User: The target is a DUF6883 domain-containing protein from Alphaproteobacteria: MPVLPNIDEAVVETAKISDYLLSESHPQGSTKAQYFMRFGFDASRPEEFQAAIMLHAKHNEVTASERNRFGVKHVIEGPLETPDGRNPVVRSIWFIAENEAAPRLVTVVPIGSGRQ

The starting design is a 93-residue minibinder: SLSLEAYLEASAEKIIEEIIFLYDEPDDAGGKLGIEVDRHARKLGLTDEETIEVLKFMLPILQRKYEEKPDKKTRKMIKGTKETIKKYEKKVQ

Here is the predicted structure of the unmutated complex.
Amino acid sequence: MPVLPNIDEAVVETAKISDYLLSESHPQGSTKAQYFMRFGFDASRPEEFQAAIMLHAKHNEVTASERNRFGVKHVIEGPLETPDGRNPVVRSIWFIAENEAAPRLVTVVPIGSGRQ
Amino acid sequence: SLSLEAYLEASAEKIIEEIIFLYDEPDDAGGKLGIEVDRHARKLGLTDEETIEVLKFMLPILQRKYEEKPDKKTRKMIKGTKETIKKYEKKVQ
């Protein structure tokens, strides 16, 4: 599939950004937060990270999908537009619950330095 | 004719299975567990005390899974469950 289904309705929850993905104090997530902050994202402005993640989903292809009784998980790989312009390659993971239409962000995973 | 406790216990099993499906990375599964529990609690209209009960049902299920098949993801989810219980218990004090 080349495009995330229902992408115009996609949701990136602020809590996943402010409480985990950009939280340097999170006991299990701080390494990922440090990674994204190195590229210029700022925890005080989570909307910039939200917008970058939405663009990542809009501009890159779905590379894998998996369904179970809860819904469908879609994987998107490609450059993330970052404030510092280095635009590393990441994997964003999206979930469409069985009884819902809107994809919601599950997580964002660095995949190398964009070279591998 | 399920009691509230039986409903909360069944919910704990479903939440665990969903988190295992959604998150491949151990750190994500453990670190985002509280966010996923918050989502389910909000969707179901649970009180903070009822949410603590769900989390307390989740803990022995995860501990048994770890005893049967030790892996990092289950260990991180146990840690995340304990941390989330503490967070909720502070809210109800």

Where do they meet?

Model: The target offers hydrophobic side chains, including Tyr20, Phe70, Phe95 and Val106, among the positively charged Lys16, Lys32, Arg69 and Arg104. The binder faces them with its first two helices, their connecting loop and part of helix 4. All structures and binding effects here are computed estimates, presumably reasonable but not measured.

User: Binder Arg39, in helix 2, pairs with target Glu13, rests against Arg104 and lies near Lys16. How does p.Arg39His change affinity?

Model: It is predicted to raise it, so this design becomes the baseline. His39 gives up the salt bridge but stays against target Arg104. Less repulsion from Lys16 and Arg104 probably outweighs that loss.

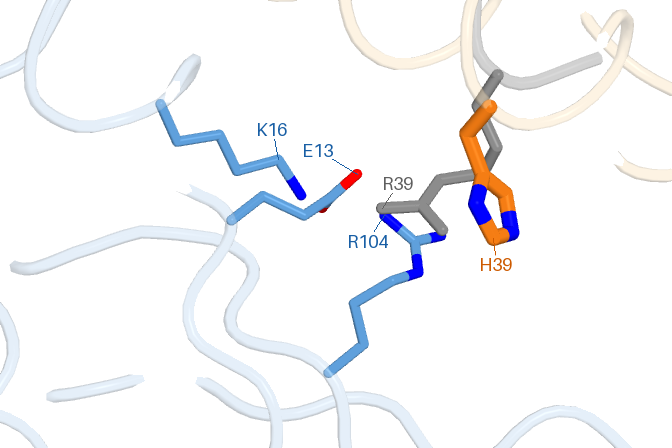
The p.Arg39His change, with the old side chain gray, the new one orange, and target Glu13, Lys16 and Arg104 blue. These views use one predicted model apiece and draw its polar contacts as dashes; some don't hold up in repeat predictions, and the text doesn't count them.

User: Binder Lys32, in helix 2, touches target Tyr20 and Leu21 and hydrogen-bonds to Thr107 and the Val106 backbone. True or false: p.Lys32His binds less tightly than the baseline.

Model: False; it is predicted to bind more tightly, and is kept. His32 loses the Val106 bond but retains the other contacts and adds packing against target Lys16 and Thr107. A compact, mostly neutral ring may fit better beside Lys16.

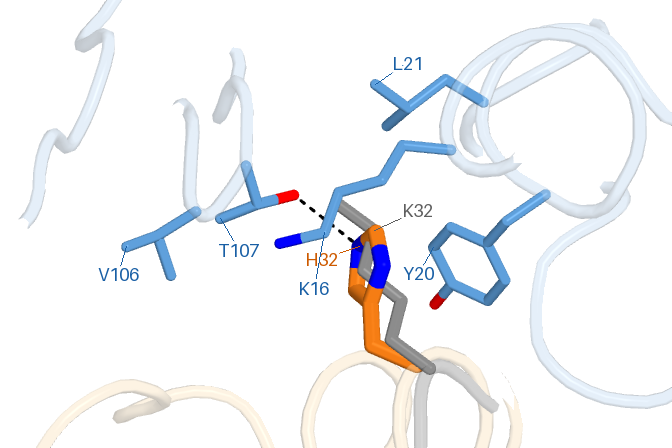
The p.Lys32His change with target Lys16, Tyr20, Leu21, Val106 and Thr107.

User: Binder Asp27, in helix 2, has a backbone hydrogen bond with target Tyr20. Is p.Asp27Glu neutral for binding?

Model: Yes, it is predicted to be neutral, and Asp27 stays. Glutamate preserves both bond and charge, so its extra length seems unimportant.

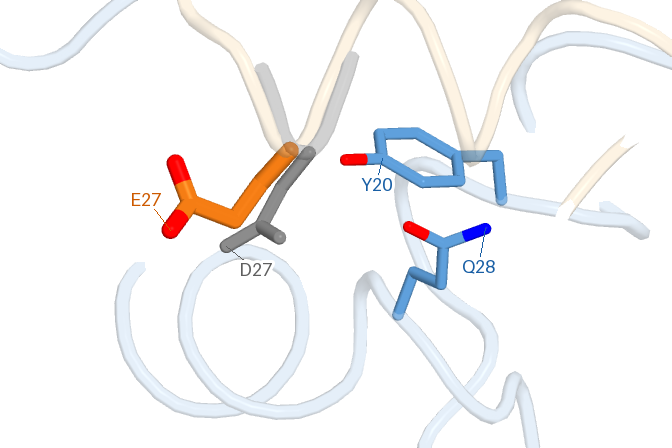
The p.Asp27Glu change with target Tyr20 and Gln28.

User: Binder Lys87, in helix 4, makes no lasting target contact. Does p.Lys87Arg reduce affinity?

Model: No, computed affinity is about the same, and the baseline stands. Arginine finds no consistent partner either.

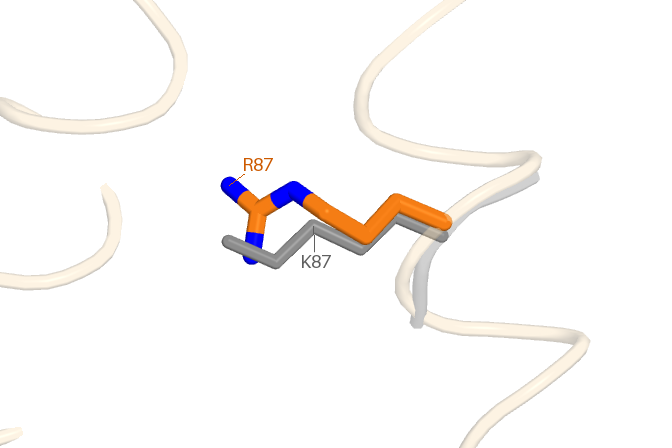
The p.Lys87Arg change, with no target residue close enough to show.

User: Binder Glu18, in helix 1, lies against target Phe70 and Phe95. What does p.Glu18Met do to binding?

Model: Nothing notable is predicted, so Glu18 remains. Methionine touches Phe70 but not Phe95, and its greater hydrophobicity brings no apparent advantage.

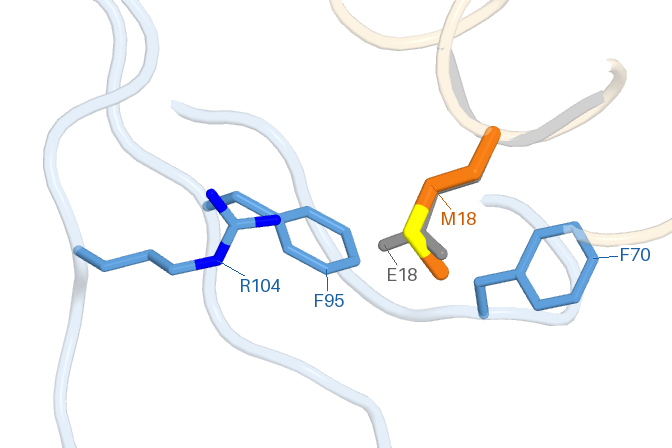
The p.Glu18Met change with target Phe70, Phe95 and Arg104.

User: Binder Glu83, in helix 4, grazes target Pro27 and Gln28. What is the net effect of p.Glu83Asp?

Model: No net effect on binding is expected, and the change is dropped. Aspartate only brushes Pro27; there is probably little to lose here.

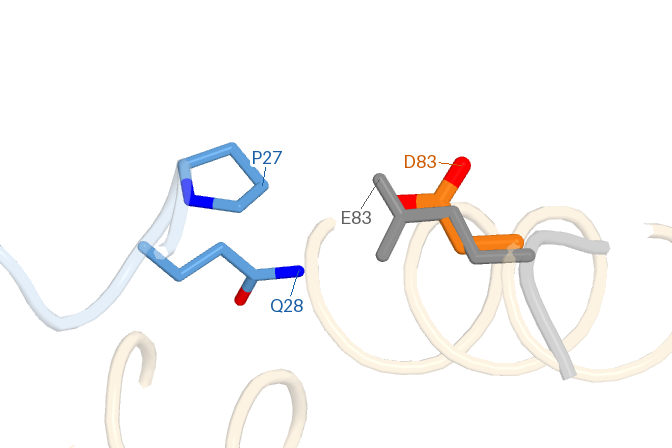
The p.Glu83Asp change with target Pro27 and Gln28.

User: Binder Lys14, in helix 1, leans on target Phe70. How does p.Lys14Glu change affinity?

Model: Predicted affinity is essentially unchanged, so Lys14 stays. Glutamate trades that packing for a salt bridge to target Arg69, perhaps an even exchange.

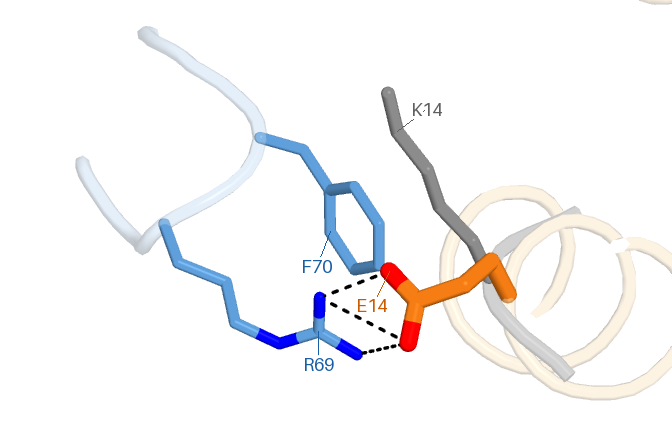
The p.Lys14Glu change with target Arg69 and Phe70.

User: Binder Glu36, in helix 2, forms salt bridges with target Lys16 and Arg104. True or false: p.Glu36Asp binds less tightly than the baseline.

Model: False; modelled binding is tighter, and Asp36 joins the baseline. It keeps both bridges, although it sits near the like charge of target Glu13. Binder His32 gains a hydrogen bond to target Lys16, and binder Asp28 to target Thr107, suggesting that the shorter acid lets the helix settle better.

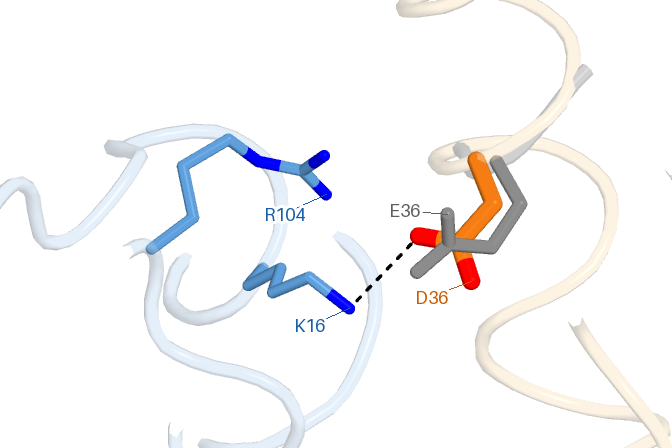
The p.Glu36Asp change with target Lys16 and Arg104.

User: Binder Gly31, in helix 2, makes a backbone hydrogen bond to target His26. Is p.Gly31Met neutral for binding?

Model: No, it is predicted to be detrimental, and is discarded. Methionine presses against target Tyr20 and His26, while the His26 bond and binder Asp27's bond to Tyr20 disappear. Its bulk probably prevents close approach.

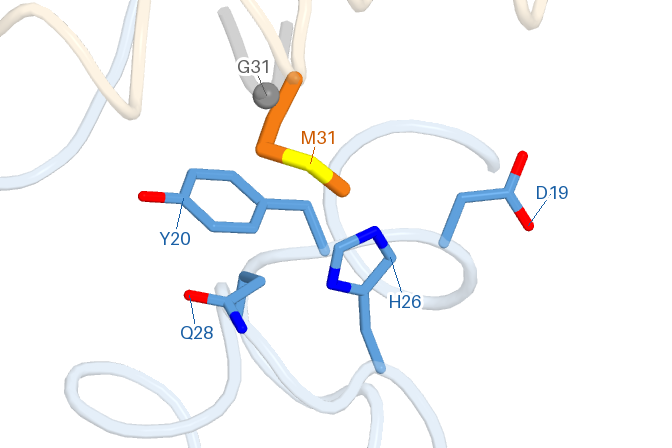
The p.Gly31Met change with target Asp19, Tyr20, His26 and Gln28.

User: Binder Asp28, in helix 2, hydrogen-bonds to target Tyr20 and Thr107 and forms a salt bridge with target Lys32. Does p.Asp28Thr reduce affinity?

Model: Yes, predicted affinity falls, so Asp28 stays. Threonine still touches Thr107 and hydrogen-bonds to target Lys32, but loses the salt bridge and the original hydrogen bonds. This network seems to need a carboxylate.

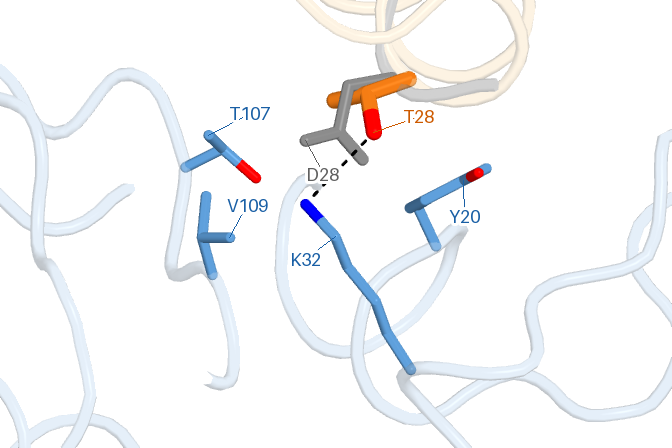
The p.Asp28Thr change with target Tyr20, Lys32, Thr107 and Val109.

User: Binder Asp36 bridges target Lys16 and Arg104, near Glu13. What does p.Asp36Asn do to binding?

Model: It weakens computed binding and is not kept. Asparagine merely skims Arg104, both salt bridges vanish, and binder Tyr23 and His32 lose their hydrogen bonds to target Lys16. With size nearly unchanged, the missing charge is the likely cause.

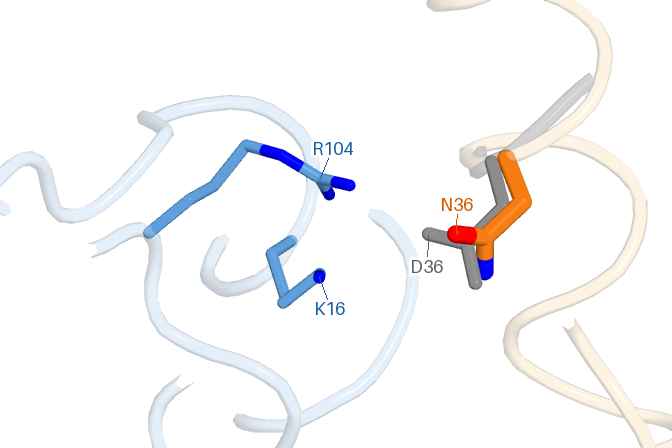
The p.Asp36Asn change with target Lys16 and Arg104.

User: In the current baseline, binder Glu83 rests on target Pro27 and hydrogen-bonds to Gln28. What is the net effect of p.Glu83Leu?

Model: No net gain or loss in binding is predicted, so the baseline holds. Leucine keeps the Pro27 contact without the hydrogen bond, which appears dispensable.

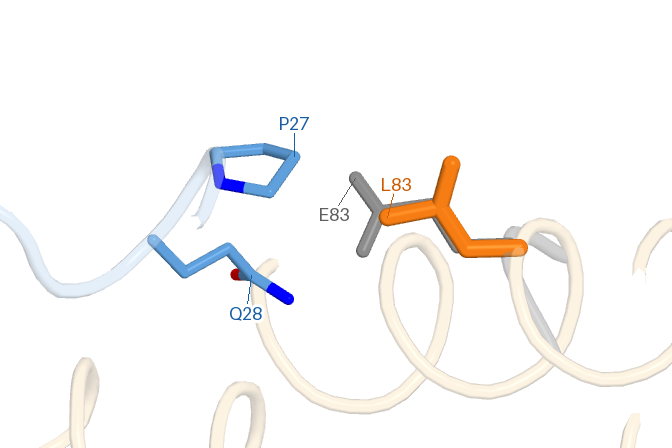
The p.Glu83Leu change with target Pro27 and Gln28.

User: Returning to binder Gly31 and its backbone bond to target His26, how does p.Gly31Ile change affinity?

Model: It is predicted to lower it sharply, so glycine stays. Isoleucine contacts target Tyr20 and His26, but the His26 bond goes, as do the bonds from binder Asp27 and Asp28 to Tyr20. Branching beside the backbone may be even harder to accommodate than flexible methionine.

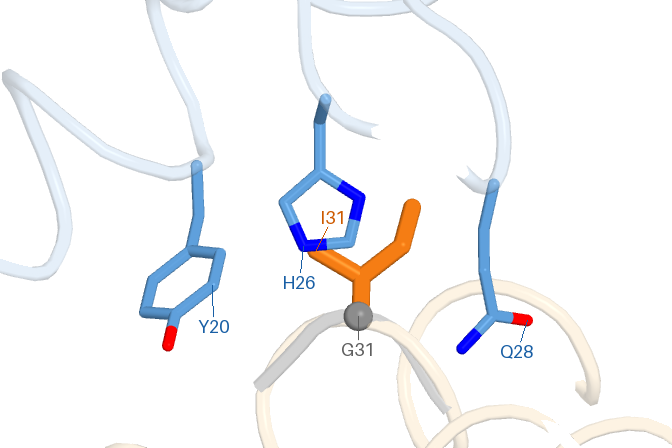
The p.Gly31Ile change with target Tyr20, His26 and Gln28.

User: Neighbouring binder Gly30 only just reaches target Gln28. True or false: p.Gly30Ser binds less tightly than the baseline.

Model: False; modelled binding is roughly equal, and Gly30 remains. Serine nestles against Gln28. Binder Gly31 loses its bond to target His26 while binder Lys87 pairs with target Asp19, among shifts that may cancel out.

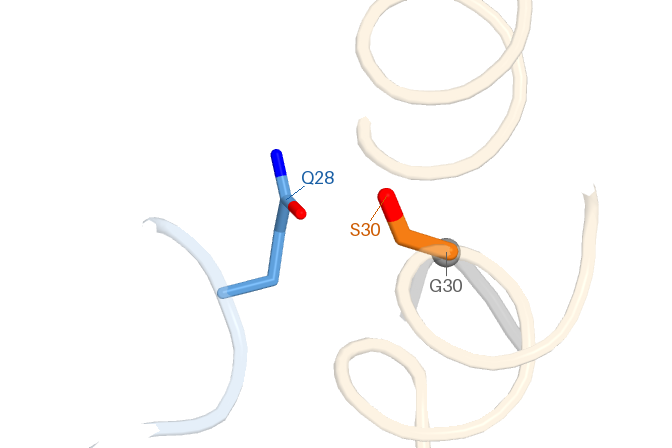
The p.Gly30Ser change with target Gln28.

User: Given binder Glu83's contact with target Pro27 and bond to Gln28, is p.Glu83Gln neutral for binding?

Model: Yes, by prediction, and it is not adopted. Glutamine touches both only lightly, again suggesting that these contacts contribute little.

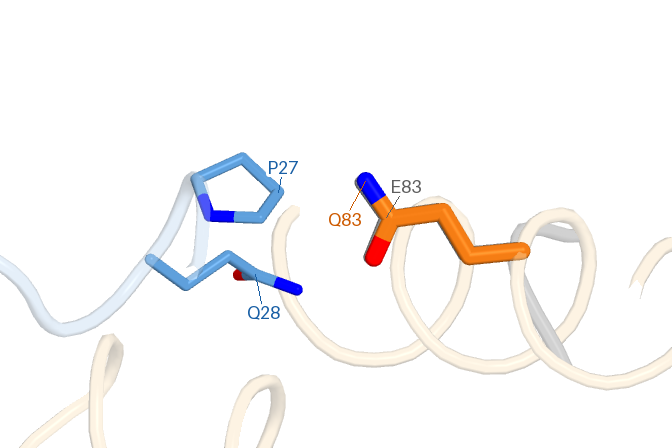
The p.Glu83Gln change with target Pro27 and Gln28.

User: Binder Arg42, in helix 2, forms a salt bridge with target Glu13. Does p.Arg42Ile reduce affinity?

Model: No, expected affinity is much the same, and Arg42 stays. Isoleucine has no persistent target contact, so the bridge is probably worth little.

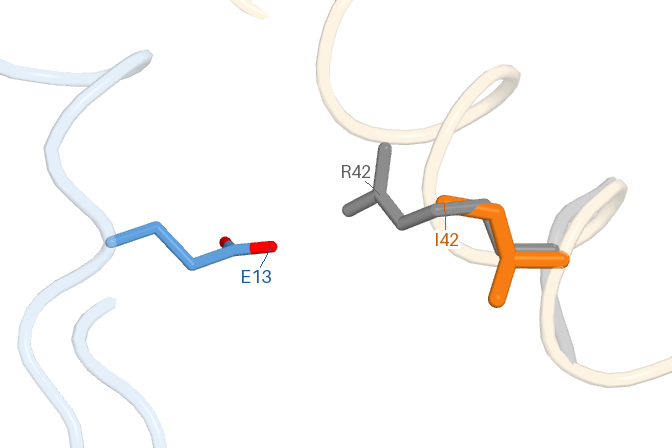
The p.Arg42Ile change with target Glu13.

User: Binder Lys76, in helix 4, has a backbone hydrogen bond with target Gln28. What does p.Lys76Tyr do to binding?

Model: Predicted binding holds steady, leaving the baseline as it is. Tyrosine loses the bond and hardly reaches Gln28, which suggests another tolerant position.

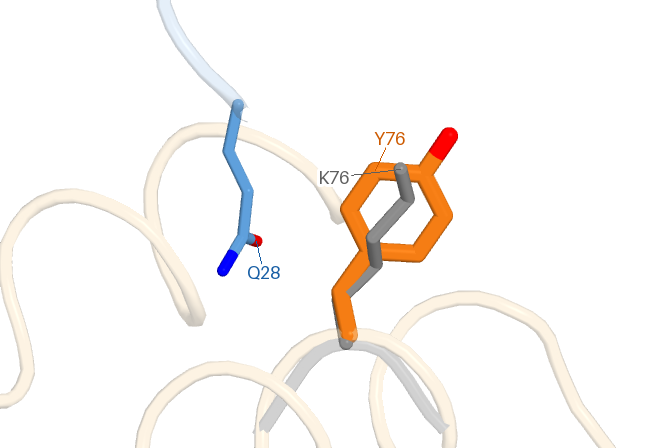
The p.Lys76Tyr change with target Gln28.

User: Which design comes out best?

Model: The one combining p.Arg39His, p.Lys32His and p.Glu36Asp. It is predicted to bind far better than the starting design, with a confidently modelled interface. Its sequence is: SLSLEAYLEASAEKIIEEIIFLYDEPDDAGGHLGIDVDHHARKLGLTDEETIEVLKFMLPILQRKYEEKPDKKTRKMIKGTKETIKKYEKKVQ

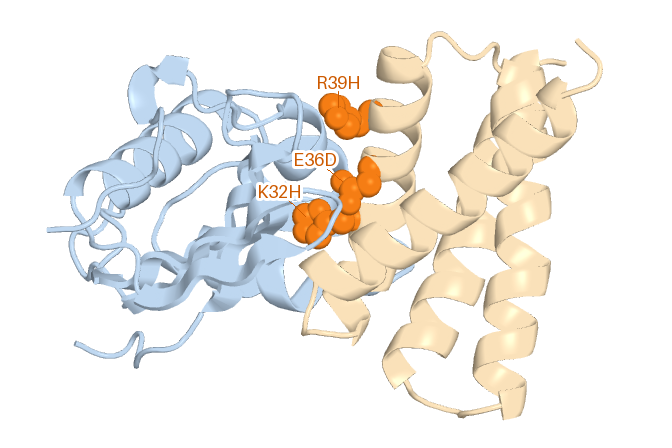
The final complex, with the target pale blue, the binder pale orange and the changed side chains as orange spheres.

User: What does this target want from a binder?

Model: The predictions favor a close-fitting helix 2 that complements the target's positive charges. That means aspartate at binder position 36 for target Lys16 and Arg104, aspartate at 28 for target Tyr20, Lys32 and Thr107, histidines at binder positions 32 and 39, and glycine at 31. Binder Phe21, Leu22 and Tyr23 cover target Phe95 and Val106, though no change tests their importance.

Binder positions 14, 18, 27, 30, 42, 76, 83 and 87 tolerate the replacements tried, without predicted gain. The predictions disfavor long, positively charged side chains at 32 and 39, removing the acid at 28 or 36, and bulk at 31, especially when it branches near the backbone.